Interviewer: The target is an ANTAR domain-containing protein from Myxococcia: MTPSDPEKTYDRELGVVEALTAVAQQCPHAGIRSHAETALARLAEGGPEVLPQQAFLVLSTIAGWRGERAQQVKRSLRAFLDKHGGAART

The starting minibinder is: SDAAFALSLFRAGKKKEVIKEIERLAKKWMKKAREKKAKAKSEDDEELYDATEKAIKVHADYAIGLVKAGKEKQFKFAIESLEIFVKGNLQ

This is the structural model for those sequences.
């Protein structure tokens, strides 16, 4: 926390890559972080066509992650999948 | 590794064997998740292992669909992701 940042808010919808990055950096569970890191590596290799698959798989792992950041990430991944998730729909 | 073996079966065209292997792995890992949930000492750990079991099922069902669709690259990614997740969460 920085004194020059008077308020953090989790209201903003994150872009999908930003949301995956938040899982990889901030989820307290190492297996979930590693899974998200792998998703980001696959985006770098395979381009944006892998995003619906990777977002779907990562979202499925984070149901037990709690807090305002976790809620923001879940909403953001769900919103992306609602817009782009034809092949990854479950 | 289990993911590498499953991928080798896919590449050999052995679709029914791949599906049976995915089902075997999922049953094994979901059982381990239930055992860890039963031993959990906090609500947070109970929720973690409950979510872990469900995520394994989601990954497995998705991977089976990719086998049936013949999508090798997507299957490789899904089965490797499942293995990474399990190794990190069920140790």
């Amino acid at each position: 926390m920085t004194p020059s940042d008077p308020e953090k808010t989790y209201d903003r919808e994150l872009g999908v890559v930003e949301a995956l990055t938040a899982v990889a950096q901030q989820c307290p569970h190492a297996g979930i972080r590693s899974h998200a890191e792998t998703a980001l590596a696959r985006l770098a290799e395979g381009g944006p066509e892998v995003l619906p698959q990777q977002a779907f798989l990562v979202l499925s792992t984070i149901a037990g992650w709690r807090g305002e950041r976790a809620q923001q990430v879940k909403r953001s991944l769900r919103a992306f999948l609602d817009k782009h998730g034809g092949a990854a729909r479950t | 590794s289990d993911a590498a073996f499953a991928l080798s079966l896919f590449r050999a065209g052995k679709k029914k064997e791949v599906i049976k292997e995915i089902e075997r792995l999922a049953k094994k890992w979901m059982k381990k998740a239930r055992e860890k949930k039963a031993k959990a000492k906090s609500e947070d750990d109970e929720e973690l292992y409950d979510a872990t079991e469900k995520a394994i099922k989601v990954h497995a069902d998705y991977a089976i669909g990719l086998v049936k669709a013949g999508k090798e690259k997507q299957f490789k990614f899904a089965i490797e992701s499942l293995e990474i997740f399990v190794k990190g969460n069920l140790q």

Designer: Every structure and binding change here is a computational prediction, not an observation.

Interviewer: The binder's Glu47 forms a salt bridge with target Arg66, Leu48 rests on target His29, and Val58 on target Phe56 and Ser60. Any benefit from Glu47 to Asp, Leu48 to Val and Val58 to Ala together?

Designer: None, they're a predicted liability. Asp47 and Val48 keep their partners, but Ala58 hardly reaches its own. Lost packing may matter, though no change is isolated.

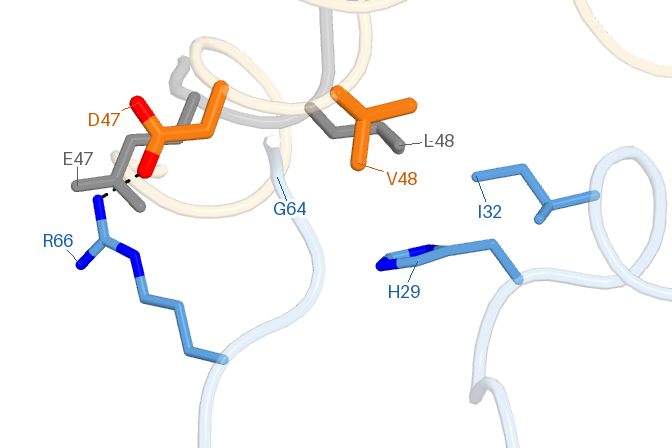
Glu47 to Asp and Leu48 to Val near target His29 and Arg66, with old side chains gray, new ones orange and target residues blue. Here and below, any dashes link polar atoms that lie close in one sampled model; a bond that most other predictions lack is treated as absent in the text.

Interviewer: Binder Phe77 lies against target Arg42, with a backbone hydrogen bond to it. Does Phe77 to Glu raise, lower or preserve binding?

Designer: Lowers it, in the model. Glu77 keeps those contacts and adds hydrogen bonds to target Gln53 and Gln54, but losses at target Gly31 and Ile32 may outweigh them.

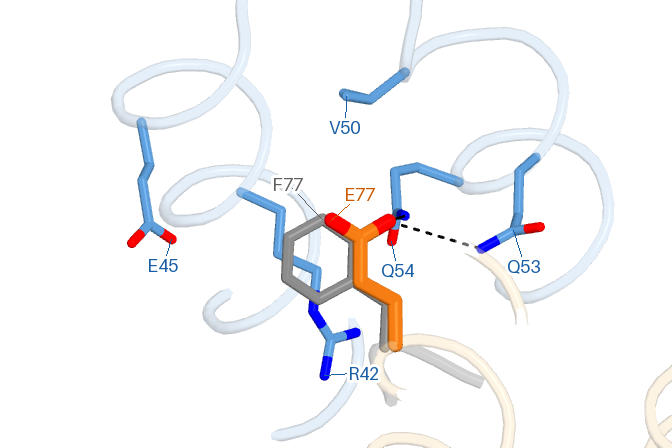
Phe77 to Glu near target Arg42, Gln53 and Gln54.

Interviewer: Binder Asp44 pairs with target Arg66, and Asn89 hydrogen-bonds to target Gly31's backbone. Verdict on Asp44 to Asn and Asn89 to Lys, plus Phe77 to Ile beside target Arg42?

Designer: Strongly detrimental, by prediction. No reliable bound arrangement emerges, so contacts can't assign blame.

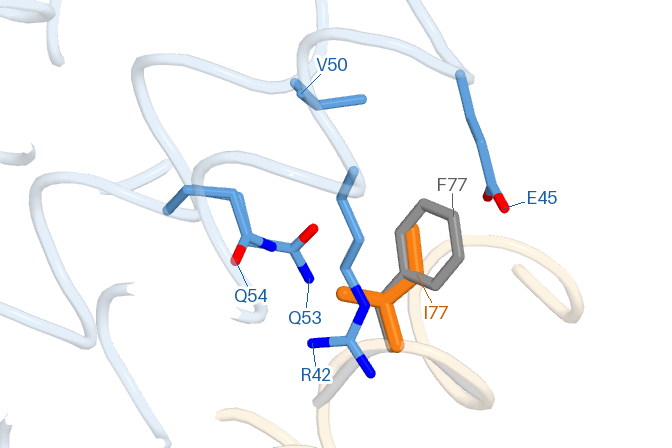
Phe77 to Ile, overlaid on the earlier design's pose, near target Arg42 and Gln53.

Interviewer: Binder Lys76 only grazes target Arg42. If I drop Lys76 to Glu, do I miss a better binder?

Designer: No, predicted binding declines. The contacts stay the same and don't explain why.

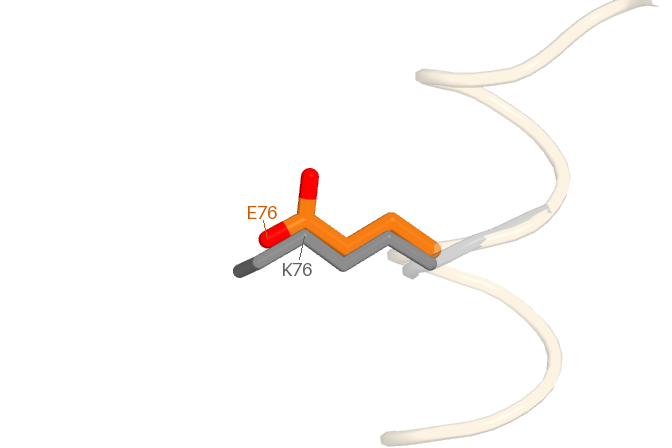
Lys76 to Glu, with no target residue near enough to draw.

Interviewer: Binder Ala51 skims target Ser60, Ala63 and Gly64. What would you anticipate from Ala51 to Arg?

Designer: A predicted decline. Arg51 settles against the target loop at Ala63 and Gly64, but binder Asn89 loses its hydrogen bond. The bulk may shift the binder.

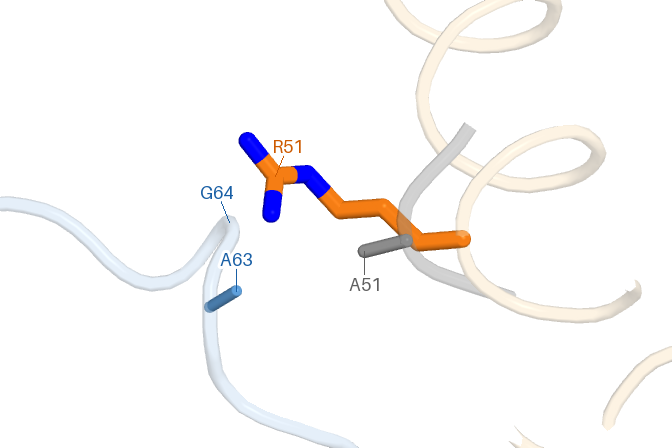
Ala51 to Arg near target Ala63 and Gly64.

Interviewer: Binder Phe77 and Ser81 both hydrogen-bond to target Arg42, while Phe85 covers target Ile32, His35 and Thr61. Any benefit from Phe77 to Gln, Ser81 to Tyr and Phe85 to Leu?

Designer: None, this mutant is a large predicted liability. Tyr81 contacts target His35, Thr38, Arg42 and Leu57, but no longer hydrogen-bonds to the arginine, and Leu85 misses target Ile32. Gln77 keeps the old contacts. Crowding at 81 or thinner packing at 85 could be responsible.

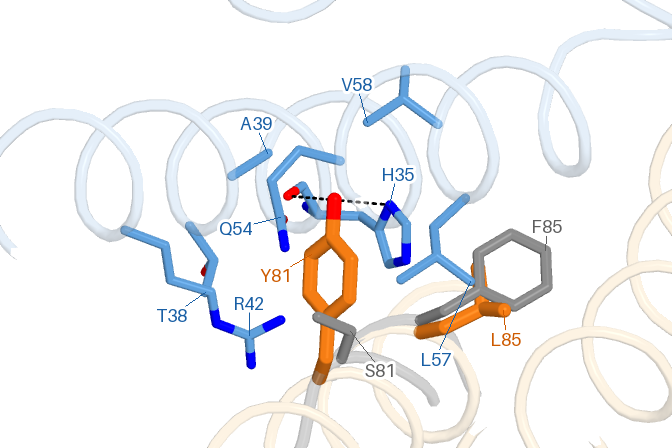
Ser81 to Tyr and Phe85 to Leu near target His35, Thr38, Arg42 and Leu57.

Interviewer: Consider Asn89 to Gln, where the binder hydrogen-bonds to target Gly31's backbone. Does binding rise, fall or hold?

Designer: It's predicted to rise, and this mutant becomes the template for further changes. Gln89 keeps the bond and also presses against that glycine, probably thanks to its extra methylene.

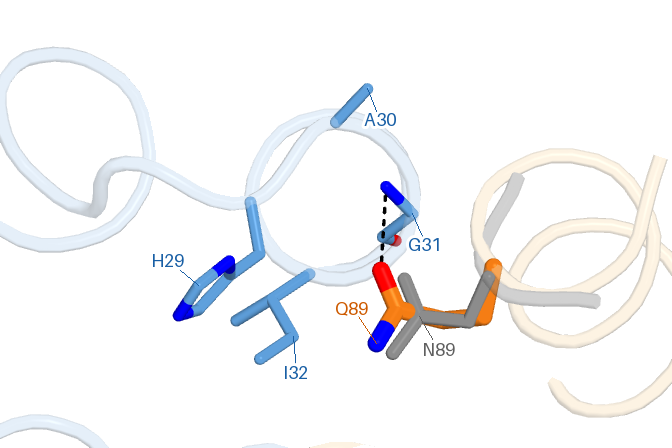
Asn89 to Gln near target Ala30, Gly31 and Ile32.

Interviewer: Binder Leu66 just brushes target Gln53. Verdict on Leu66 to Phe?

Designer: Detrimental, the model says. The ring gains no contact, while binder Tyr62 and Gln89 lose hydrogen bonds to target Gln53 and Gly31, respectively. That suggests altered seating.

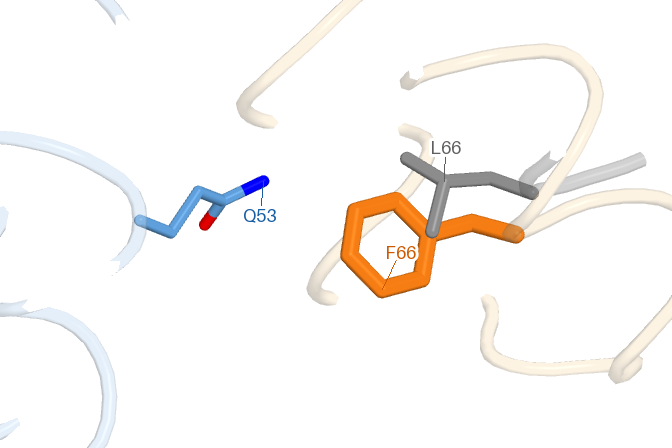
Leu66 to Phe near target Gln53.

Interviewer: Binder Ala78 lightly contacts target Gln53 and Leu57. Would skipping Ala78 to Glu mean missing a better binder?

Designer: No, computed binding falls sharply. Glu78 hydrogen-bonds to target Gln54, but binder Tyr62 leaves target Phe56, and binder Gln74 loses its backbone bond to target Gln53. A longer, charged side chain probably fits poorly here.

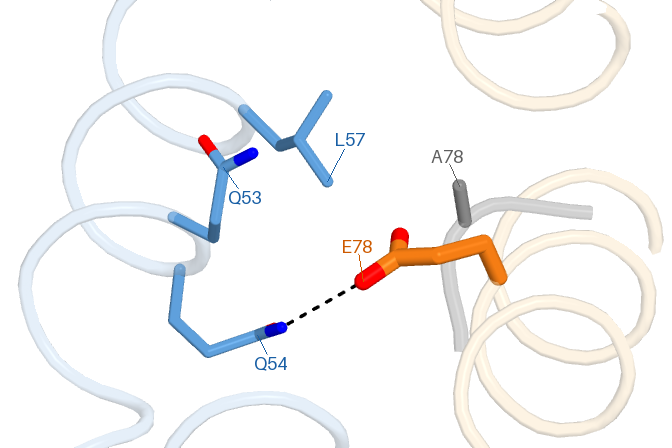
Ala78 to Glu near target Gln53, Gln54 and Leu57.

Interviewer: Binder Ala55 meets target Thr61, Phe77 meets target Arg42, and Ile84 meets target Ser34 and Thr38. What do you expect from Ala55 to Met, Phe77 to Asp and Ile84 to Met?

Designer: A steep predicted decline. Asp77 gains a salt bridge to the arginine, but both methionines shift partners, binder Val58 loses its packing, and binder His59 loses its hydrogen bond to target His35. The changes may jointly unsettle the central interface.

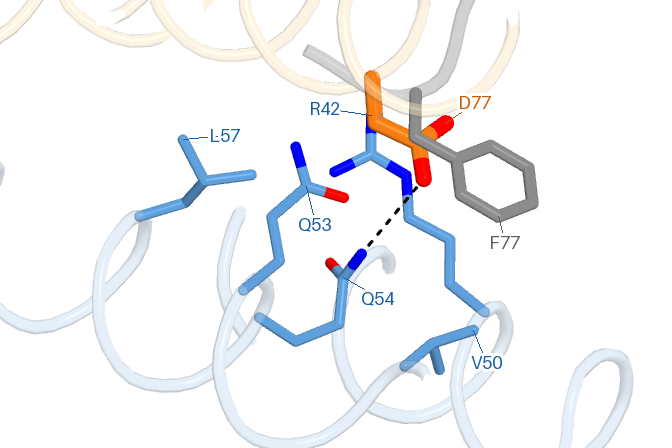
Phe77 to Asp near target Arg42 and Gln54.

Interviewer: Any benefit from Leu48 to Phe, where the binder leans on target His29?

Designer: None, it's a modelled liability. Phe48 keeps that contact, but binder Gln89 loses its hold on target Gly31. Perhaps the ring displaces this edge of the interface.

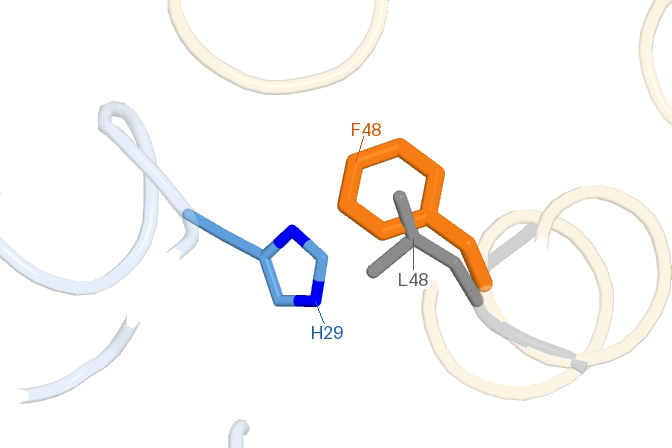
Leu48 to Phe near target His29.

Interviewer: In the template, Ser81 touches target His35 and hydrogen-bonds to target Arg42. Does Ser81 to Asp raise, lower or preserve binding?

Designer: Roughly preserves it, by prediction, so serine stays. Asp81 gains a salt bridge to that arginine and a hydrogen bond to target Gln54, possibly offset by binder Phe77 losing its backbone bond.

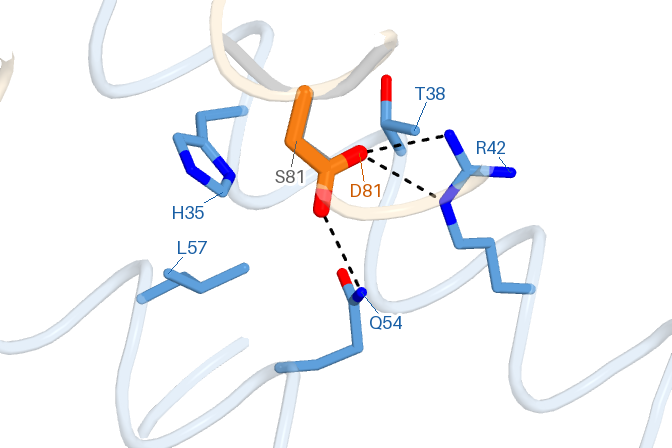
Ser81 to Asp near target His35, Arg42 and Gln54.

Interviewer: Verdict on Leu66 to Ala, at the binder's faint contact with target Gln53?

Designer: Neutral in the model, and leucine stays. Ala66 has no stable target contact, so the leucine probably contributes little. Binder Tyr62 loses its hydrogen bond here too, so that loss alone is unlikely to explain the Phe66 result.

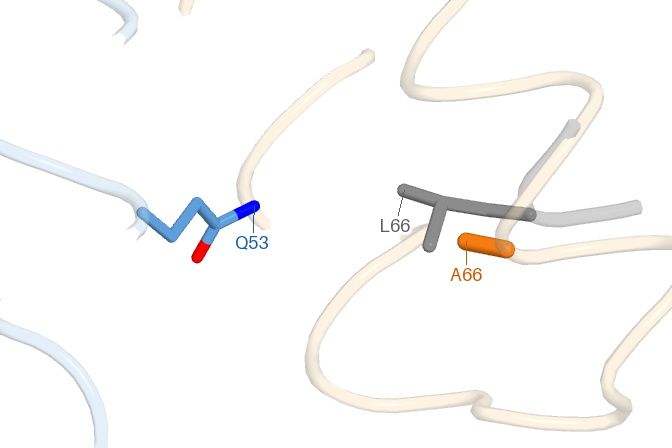
Leu66 to Ala near target Gln53.

Interviewer: Binder Gly88 scarcely reaches target Gly31. Would dropping Gly88 to Val cost me a better binder?

Designer: No, it's expected to bind about the same, and isn't kept. Val88 nestles against target Ala30 and Gly31, but that extra contact apparently adds little.

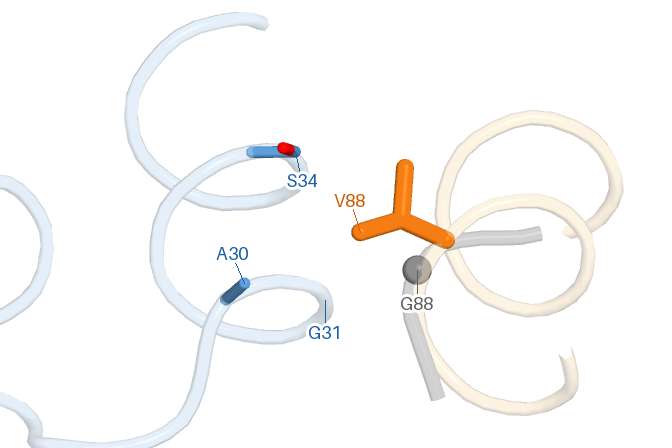
Gly88 to Val near target Ala30 and Gly31.

Interviewer: Binder Glu47 pairs with target Arg66, Ala78 borders target Gln53 and Leu57, and Ser81 contacts target His35 and Arg42. What would you anticipate from Glu47 to His, Ala78 to Arg and Ser81 to Arg?

Designer: A large predicted decline. There's no trustworthy complex to inspect, though two bulky positive residues near target Arg42 could cause crowding and repulsion.

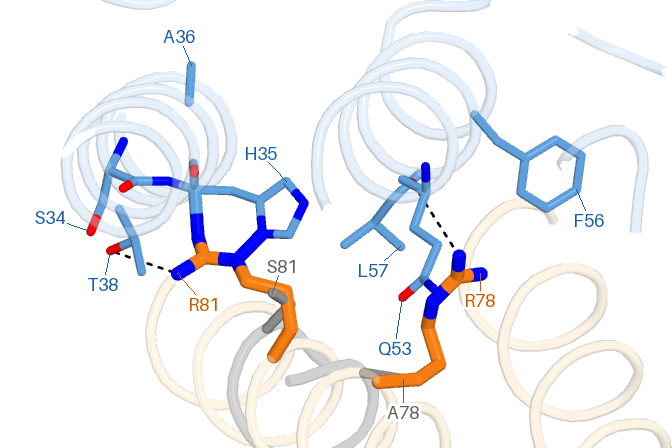
Ser81 to Arg and Ala78 to Arg, overlaid on the template's pose, near target His35, Gln53 and Leu57.

Interviewer: The template's Asp44 and Gly65 lack stable target contacts, while Phe77 lies against target Arg42. Any benefit from Asp44 to Glu, Gly65 to Ile and Phe77 to Glu?

Designer: Yes, a predicted benefit, and all three are kept. Glu44 reaches target Arg66, Ile65 meets target Thr90, and Glu77 again adds hydrogen bonds to target Gln53 and Gln54. Glu77 alone hurt the starting design, so the gain may come from its companions or depend on context, including Gln89.

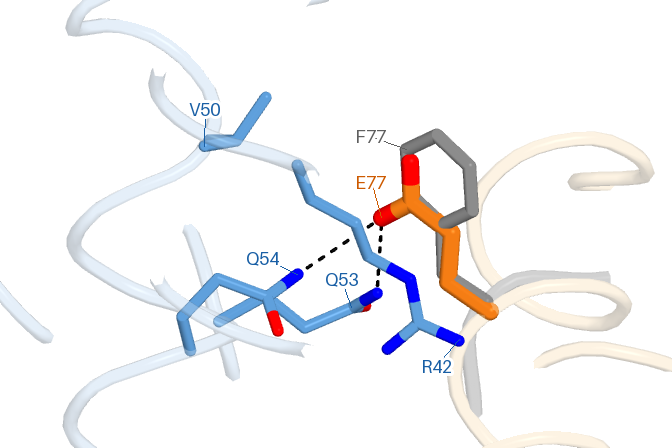
Phe77 to Glu near target Arg42, Val50, Gln53 and Gln54.

Interviewer: Which design is best overall?

Designer: That mutant, carrying Glu44, Ile65, Glu77 and Gln89. It has a confidently modelled interface and is predicted to bind far better than the start: SDAAFALSLFRAGKKKEVIKEIERLAKKWMKKAREKKAKAKSEEDEELYDATEKAIKVHADYAIILVKAGKEKQFKEAIESLEIFVKGQLQ

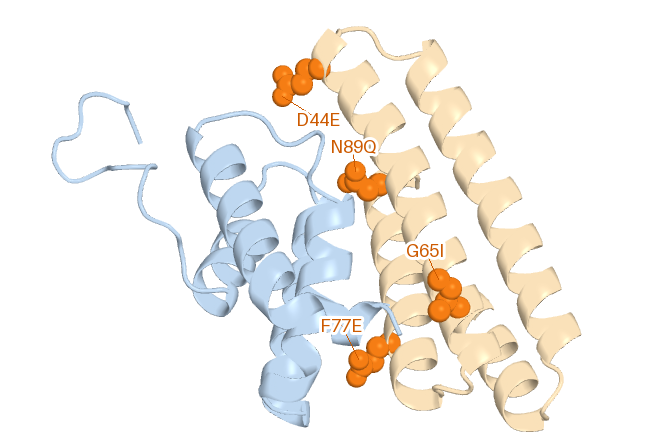
The final complex, with the target pale blue, the binder pale orange and side chains that differ from the start as orange spheres.

Interviewer: What does this target want from a binder?

Designer: The predictions favor nonpolar and aromatic packing from the binder's third and fourth helices. Val58, His59 and Tyr62 cover the target's Phe56, Leu57 and Ser60 patch, while Ile84 and Phe85 sit along the target helix from Ile32 to Thr38. Around these, binder Glu47 and Glu80 supply negative charges for target Arg66 and Arg42, respectively. Glutamine at binder position 89, against target Gly31, is the only individually isolated gain; Glu44, Ile65 and Glu77 are favored as a set.

They also favor keeping the binder's Ala51 and Ala78 small, retaining Lys76, and avoiding phenylalanine at 48 and 66. Serine or aspartate suits 81, where bulky residues are suspect but appear only in combinations. Above all, they discourage gaining a new contact at the expense of the packing and backbone hydrogen bonds already in place.